Designing a minibinder against a cold-shock domain protein

A surface of β-strands rich in glycine offers a binder few side chains to grip, so a partner has to fit against exposed backbone while satisfying the charges and small hydrophobic patches around it. This was the problem posed by a CSD domain-containing protein from Vibrionaceae.

The target sequence was: MISHTGIIRSYNPTNRTGLITCDLGGDIRFFGANIASQGQPVSGSLVEFDMDDSSNSLQAVKIRFV

The starting design, an 86-residue minibinder, was: SSEDLRRMLGYAKEIIKYVKKGDYKRAAELVREAIEKLPLPEEYRENLEDVLYALELYSDEPEKVRRILVMAIKLILQAKAVLAAS

Here is the predicted structure of the unmutated complex.
């Protein structure tokens, strides 16, 4: 997988889902379970992530706070 | 238009120039100016607004600022590619 840079746009702690602004443009969905480093997904946080399309929709995985 | 594409490329090149010089303040001002003056597709304008927010949050962390500025360059170039294809 190619690594991407992104910025956390939003996170809903109730259902543990959120959006990342992608360096290719647009948003990519993420789930809290796919955060692979220490930290909380706060809006504006700089992250690295891999794209995963193995489900029926594209998502960010292996999310790492920079 | 062809002039709009040239302007977008011009901003990307100028931002690259200041990032390479380590002048991240000037590079960030160019990102702000690009948002204001370029005919960006709305999605890319919104993405670049997120970039500006992150640049302020990380203002005391130059390596992170550099990475965010590289993201801005990529977004401007991608916006140009999308506009050129339309």
């Amino acid at each position: 997988m190619i690594s991407h840079t992104g910025i956390i746009r939003s996170y809903n702690p109730t259902n543990r889902t959120g959006l990342i602004t992608c360096d290719l443009g647009g948003d990519i969905r993420f789930f809290g379970a796919n955060i692979a480093s220490q930290g909380q997904p706060v809006s504006g946080s700089l992250v690295e992530f891999d794209m995963d399309d193995s489900s029926n929709s594209l998502q960010a995985v292996k999310i790492r706070f920079v | 238009s062809s002039e709009d594409l040239r302007r977008m490329l011009g901003y990307a090149k100028e931002i690259i120039k200041y990032v390479k010089k380590g002048d991240y303040k000037r590079a960030a001002e160019l990102v702000r100016e690009a948002i204001e003056k370029l005919p960006l597709p709305e999605e890319y304008r919104e993405n670049l607004e997120d970039v500006l927010y992150a640049l302020e949050l990380y203002s005391d962390e130059p390596e992170k600022v550099r990475r965010i500025l590289v993201m801005a360059i990529k977004l401007i170039l991608q916006a140009k590619a999308v506009l050129a294809a339309s």

The binder faced the target with helix 3, including positions 43 to 58, and helix 4, including positions 64 to 78. Each trial made substitutions in the best binder so far, called the reference. All structures and outcomes were computed, and none came from an assay.

Trial 1 made N47Q/K64I. Binder N47 had touched target T21 and hydrogen-bonded to the target's G26 backbone, while K64 had lain against target L46 and bonded to the V66 backbone. The variant showed far poorer predicted binding. No reliable complex emerged, possibly because both backbone bonds were disturbed.

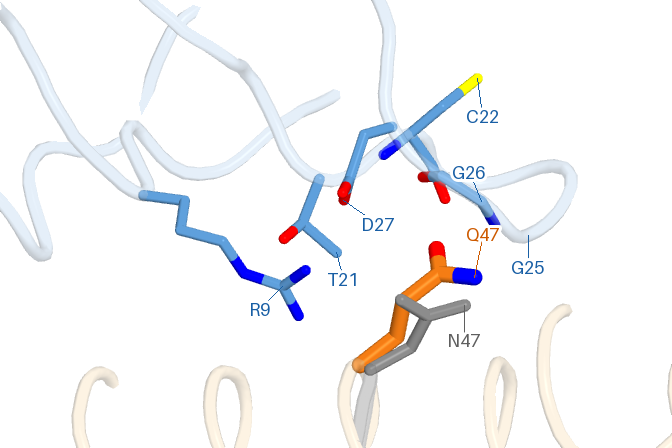
N47Q is overlaid on the reference pose near target T21 and G26, with the old side chain gray, the new one orange and target residues blue. These views use one predicted model apiece and draw its polar contacts as dashes; the text follows the consensus of the predictions, so the two can differ.

Trial 2 made Y44R/Y58F. Binder Y44 had rested on target G25, and Y58 had covered target S45 and L46, hydrogen-bonding to the latter's backbone. Built into the reference, the pair greatly loosened modelled binding. The binder's placement became uncertain. Phenylalanine lacks the hydroxyl that probably made that bond, although the arginine could also have been responsible.

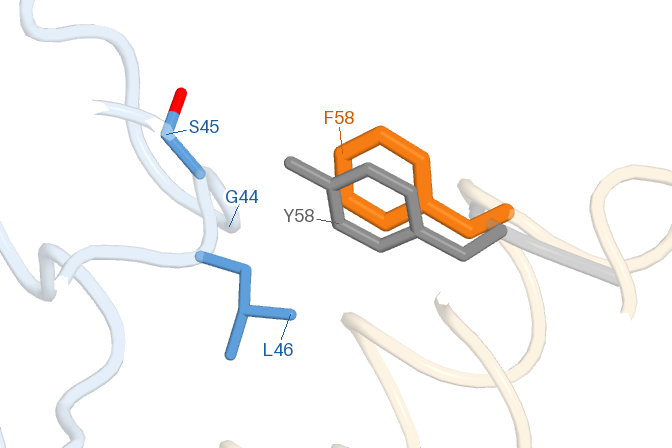
Y58F is shown with target G44, S45 and L46.

Trial 3 made E46D/Y53Q/R67Y. Binder E46 had grazed target R9, Y53 had covered target G44, and R67 had formed a salt bridge with target E48. Following these substitutions, the target was expected to be bound far more weakly. No dependable pose remained, perhaps reflecting the loss of a charge pair and a ring over glycine.

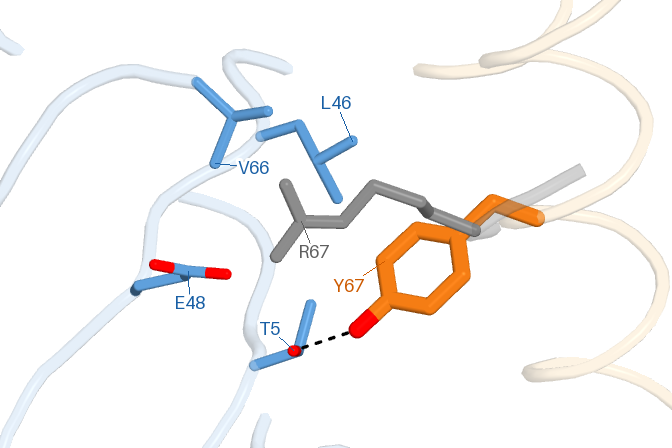
R67Y is shown with target L46, E48 and V66.

Trial 4 made V51I/Q78E, at positions that had only brushed target I7 and L24, respectively. With these, the binder ranked far below the reference in predicted binding. Binder I51 now pressed against target I7 and E78 remained peripheral, so the contacts did not explain the drop.

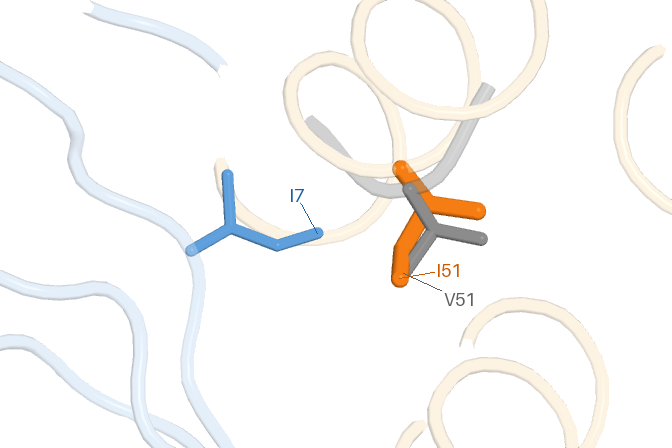
V51I is shown with target I7.

Trial 5 made D50K/L75K/Q78I. Binder D50 had formed a salt bridge with target R9 and a hydrogen bond with target T21, while L75 and Q78 had skimmed the target loop around L24. The variant showed much poorer computed binding. It had no reliable pose, plausibly because lysine at 50 turned attraction to target R9 into repulsion.

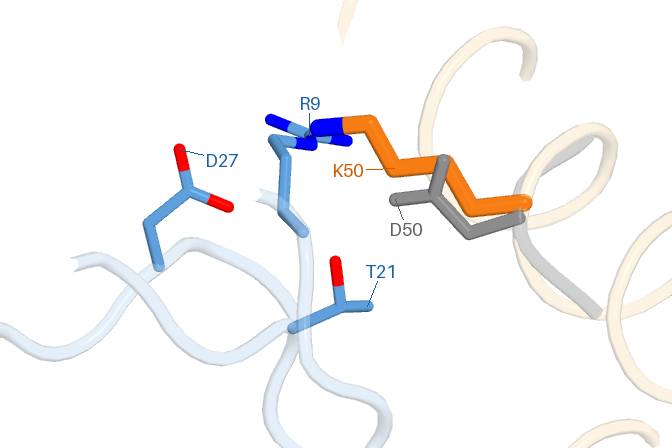
D50K is overlaid on the reference pose near target R9 and T21.

Trial 6 made N47I/Y58W, replacing the residues that had bonded to the target backbone at G26 and L46. Introduced into the reference, they sharply loosened predicted binding. The complex was left ill defined. Isoleucine's side chain cannot hydrogen-bond and tryptophan places its donor differently, so both bonds may have been lost.

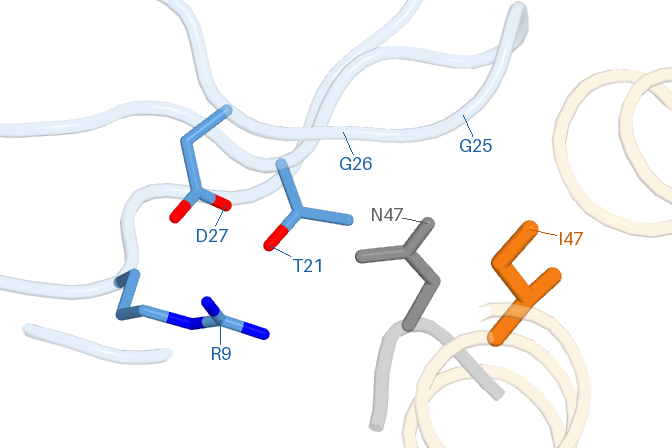
N47I is overlaid on the reference pose near target T21 and G26.

Trial 7 made K64I/K74A. Binder K64 had bonded to the target's V66 backbone, and K74 had paired with target D23. Afterwards, the target was predicted to be held far less well. No clear binding mode appeared, suggesting that one or both lysine amines mattered.

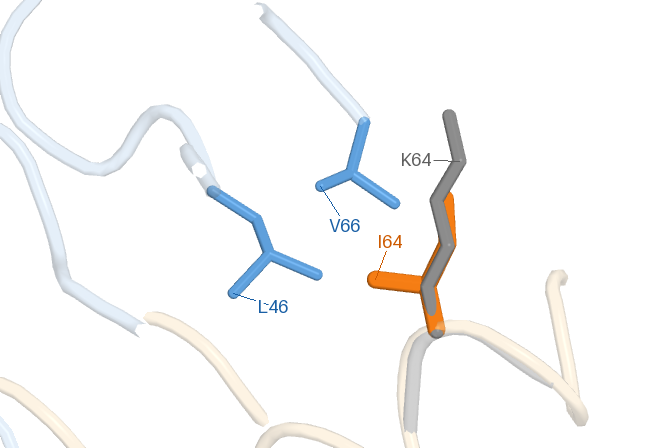
K64I is overlaid on the reference pose near target L46 and V66.

Trial 8 made V51Y/Y53N. Binder V51 had just reached target I7, and Y53 had lain on target G44. With this pair, modelled binding ranked far below that of the reference. The pose was unreliable, and crowding by tyrosine at 51 was one possible cause.

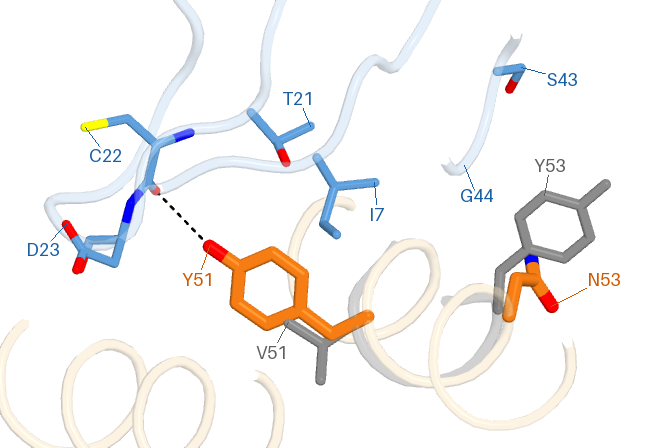
V51Y/Y53N is shown with target I7, T21, S43 and G44.

Trial 9 made E46R/Q78N, where the old residues had lightly touched target R9 and L24, respectively. The variant showed better predicted binding and became the reference. Binder R46 lay against target R9, and N78 grazed target D23 and L24. Arginines can stack despite their like charges, which may have helped, but neither substitution was tested alone.

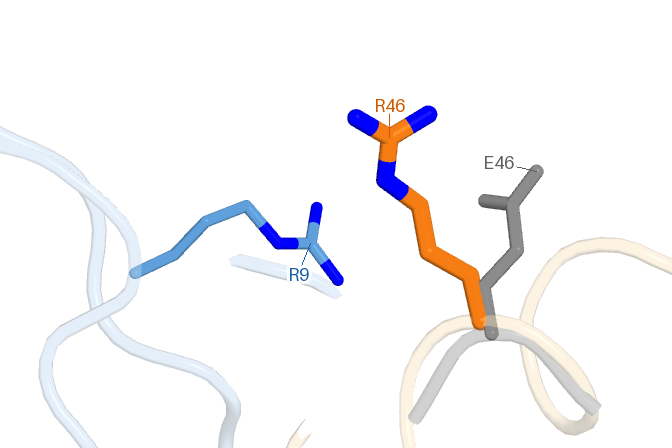
E46R is shown with target R9.

Trial 10 made K64Y/R67S/K74R. These basic residues had engaged the target's V66 backbone, E48 and D23, respectively. Placed in the reference, the substitutions greatly weakened computed binding. No trustworthy pose resulted, probably because helix 4 lost positive charge facing target E48 and V66.

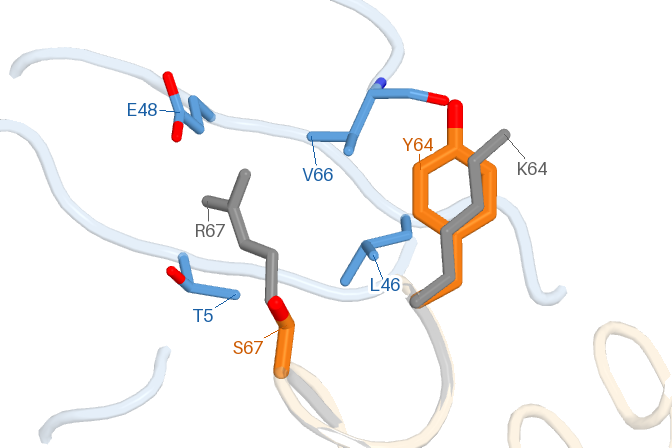
K64Y/R67S is overlaid on the reference pose near target L46, E48 and V66.

Trial 11 made Y44F/M71L. Binder Y44 had covered target G25, and M71 had spanned target T5, G6, I7, T21 and D23. Following the change, the target was expected to be bound better, and this design became the reference. F44 stayed on target G25, and L71 kept target G6, I7 and D23. Elsewhere, N47 gained a hydrogen bond to target T21 and N78 settled against target L24, while R67 lost its packing against target E48. The more compact side chains may have let the helices seat better.

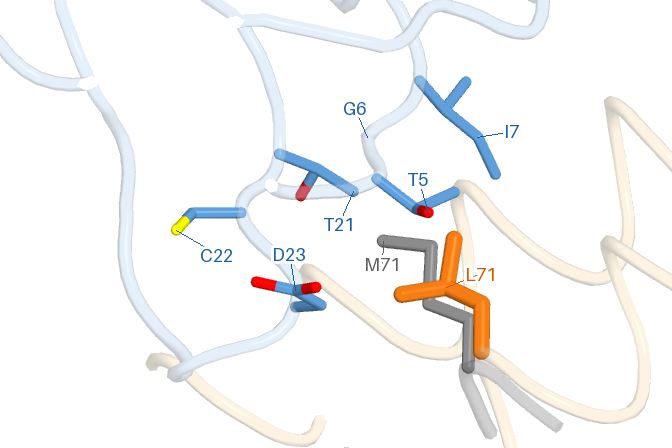
M71L is shown with target T5, G6, I7, T21 and D23.

Trial 12 made N47Q/V51I. Binder N47 had hydrogen-bonded to target T21 and G26, and V51 by now rested on target I7. With these, the binder ranked below the reference in predicted affinity. Q47 touched target T21 without either bond, I51 scarcely reached target I7, and binder E43 and F44 lost their glycine contacts. The longer amide probably fitted this spot poorly.

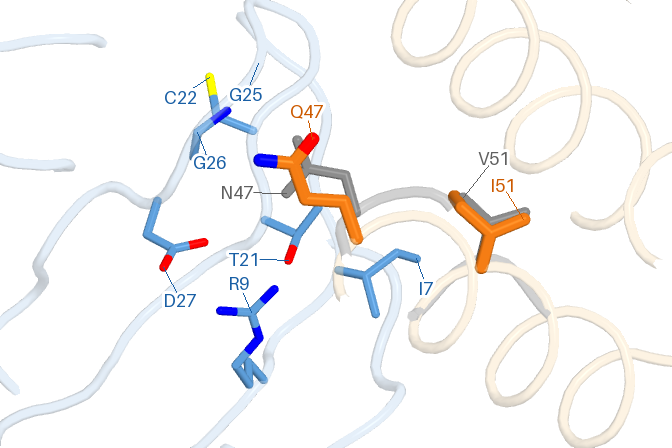
N47Q/V51I is shown with target I7, T21, G25 and G26.

Trial 13 made E43R/L57V/V70E. Binder E43 had touched target G26, L57 had touched target G44, and V70 had made no lasting contact. The variant showed better modelled binding and became the reference. R43 stayed on target G26, V57 only skimmed target S43 and G44, and E70 remained free of the target. The contacts offered no clear reason for the gain.

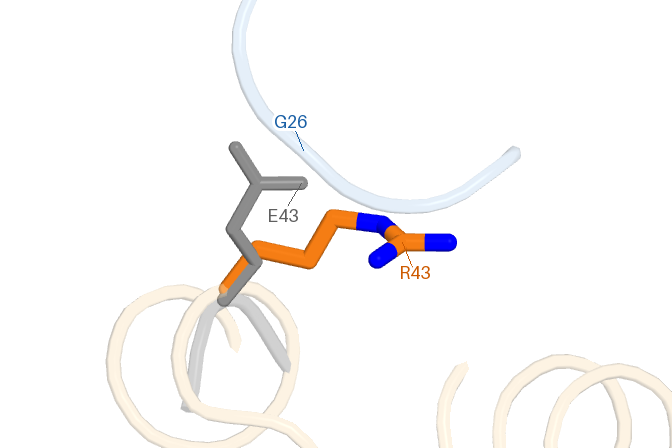
E43R is shown with target G26.

Trial 14 made R43M/L75V, where the old side chains had leaned on target G26 and D23, respectively. Added to the reference, the pair loosened predicted binding. M43 kept its contact, but V75 merely grazed target C22, and V51 came away from target I7. Valine may have been too short, or the charge at binder position 43 may have mattered.

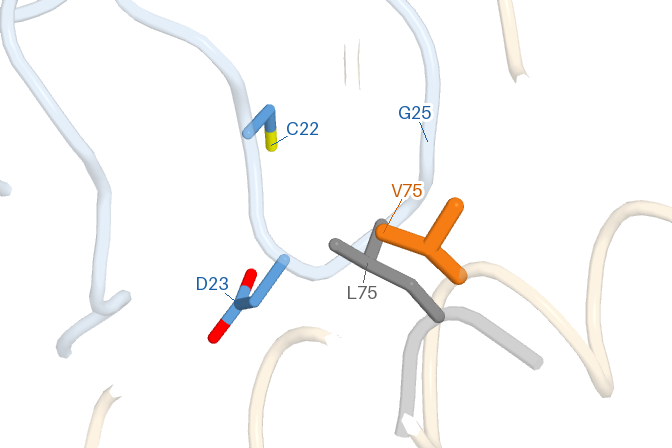
L75V is shown with target C22, D23 and G25.

Trial 15 made Y53L/R67K. Binder Y53 had covered target S43 and G44, and R67 had paired with target E48 and touched target V66. Afterwards, the target was predicted to be bound about equally well, so the reference stayed. L53 kept the same partners, K67 moved onto target L46 without the salt bridge, and V57 met target G44. New packing may have offset the lost charge pair.

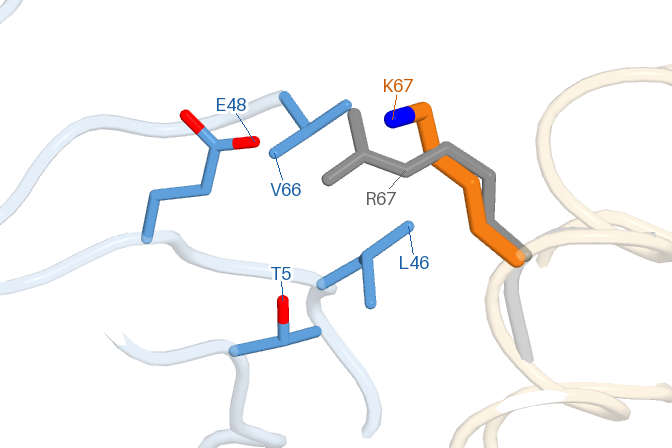
R67K is shown with target L46, E48 and V66.

Trial 16 made F44D/N78R. Binder F44 had lain on target G25, and N78 had bonded to the target's D23 backbone. With these, computed binding ranked below that of the reference. R78 bonded to the target's L24 backbone, but D44 made no steady contact, and N47 traded its usual partners for target R9 and G25. Removing the ring may have unseated this end of helix 3.

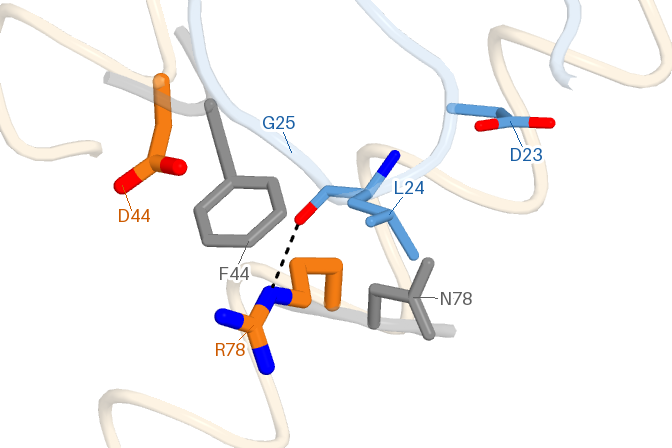
F44D/N78R is shown with target D23, L24 and G25.

The best design came from trial 13 and carried E43R/Y44F/E46R/L57V/V70E/M71L/Q78N. Its predicted binding was far better than at the start, and its interface was modelled with confidence.

Its sequence was: SSEDLRRMLGYAKEIIKYVKKGDYKRAAELVREAIEKLPLPERFRRNLEDVLYALEVYSDEPEKVRRILELAIKLILNAKAVLAAS

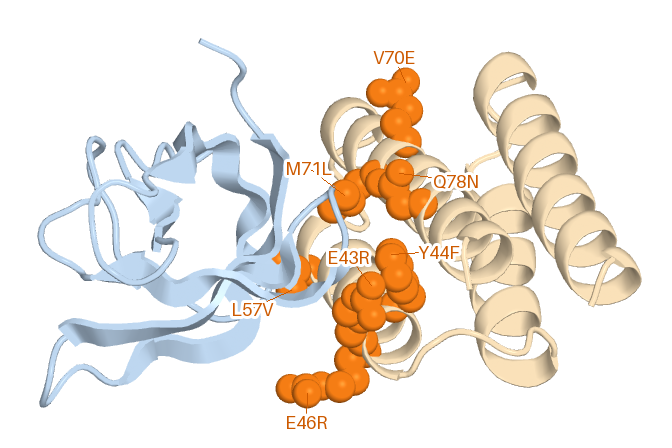
The final complex is shown with the target pale blue, the binder pale orange and the substituted side chains as orange spheres.

Because substitutions always came in groups, the preferences at individual positions remained inferences. The predictions favored short polar side chains on helix 3, with N47 bonding to target T21 and G26, and D50 pairing with target R9. They also favored Y58 and K64 for the target backbone at L46 and V66, K74 for target D23, and a basic residue at binder position 67.

Around these, the predictions favored an aromatic ring at binder position 44 over target G25, small V51 and A54 against target I7, and leucines at 71 and 75 beside target D23. Arginines at binder positions 43 and 46 and asparagine at 78 accompanied gains, and position 53 accepted tyrosine or leucine. The predictions disfavored designs that replaced N47 or Y58, enlarged V51, reversed the charge of D50, or stripped positive charge from helix 4.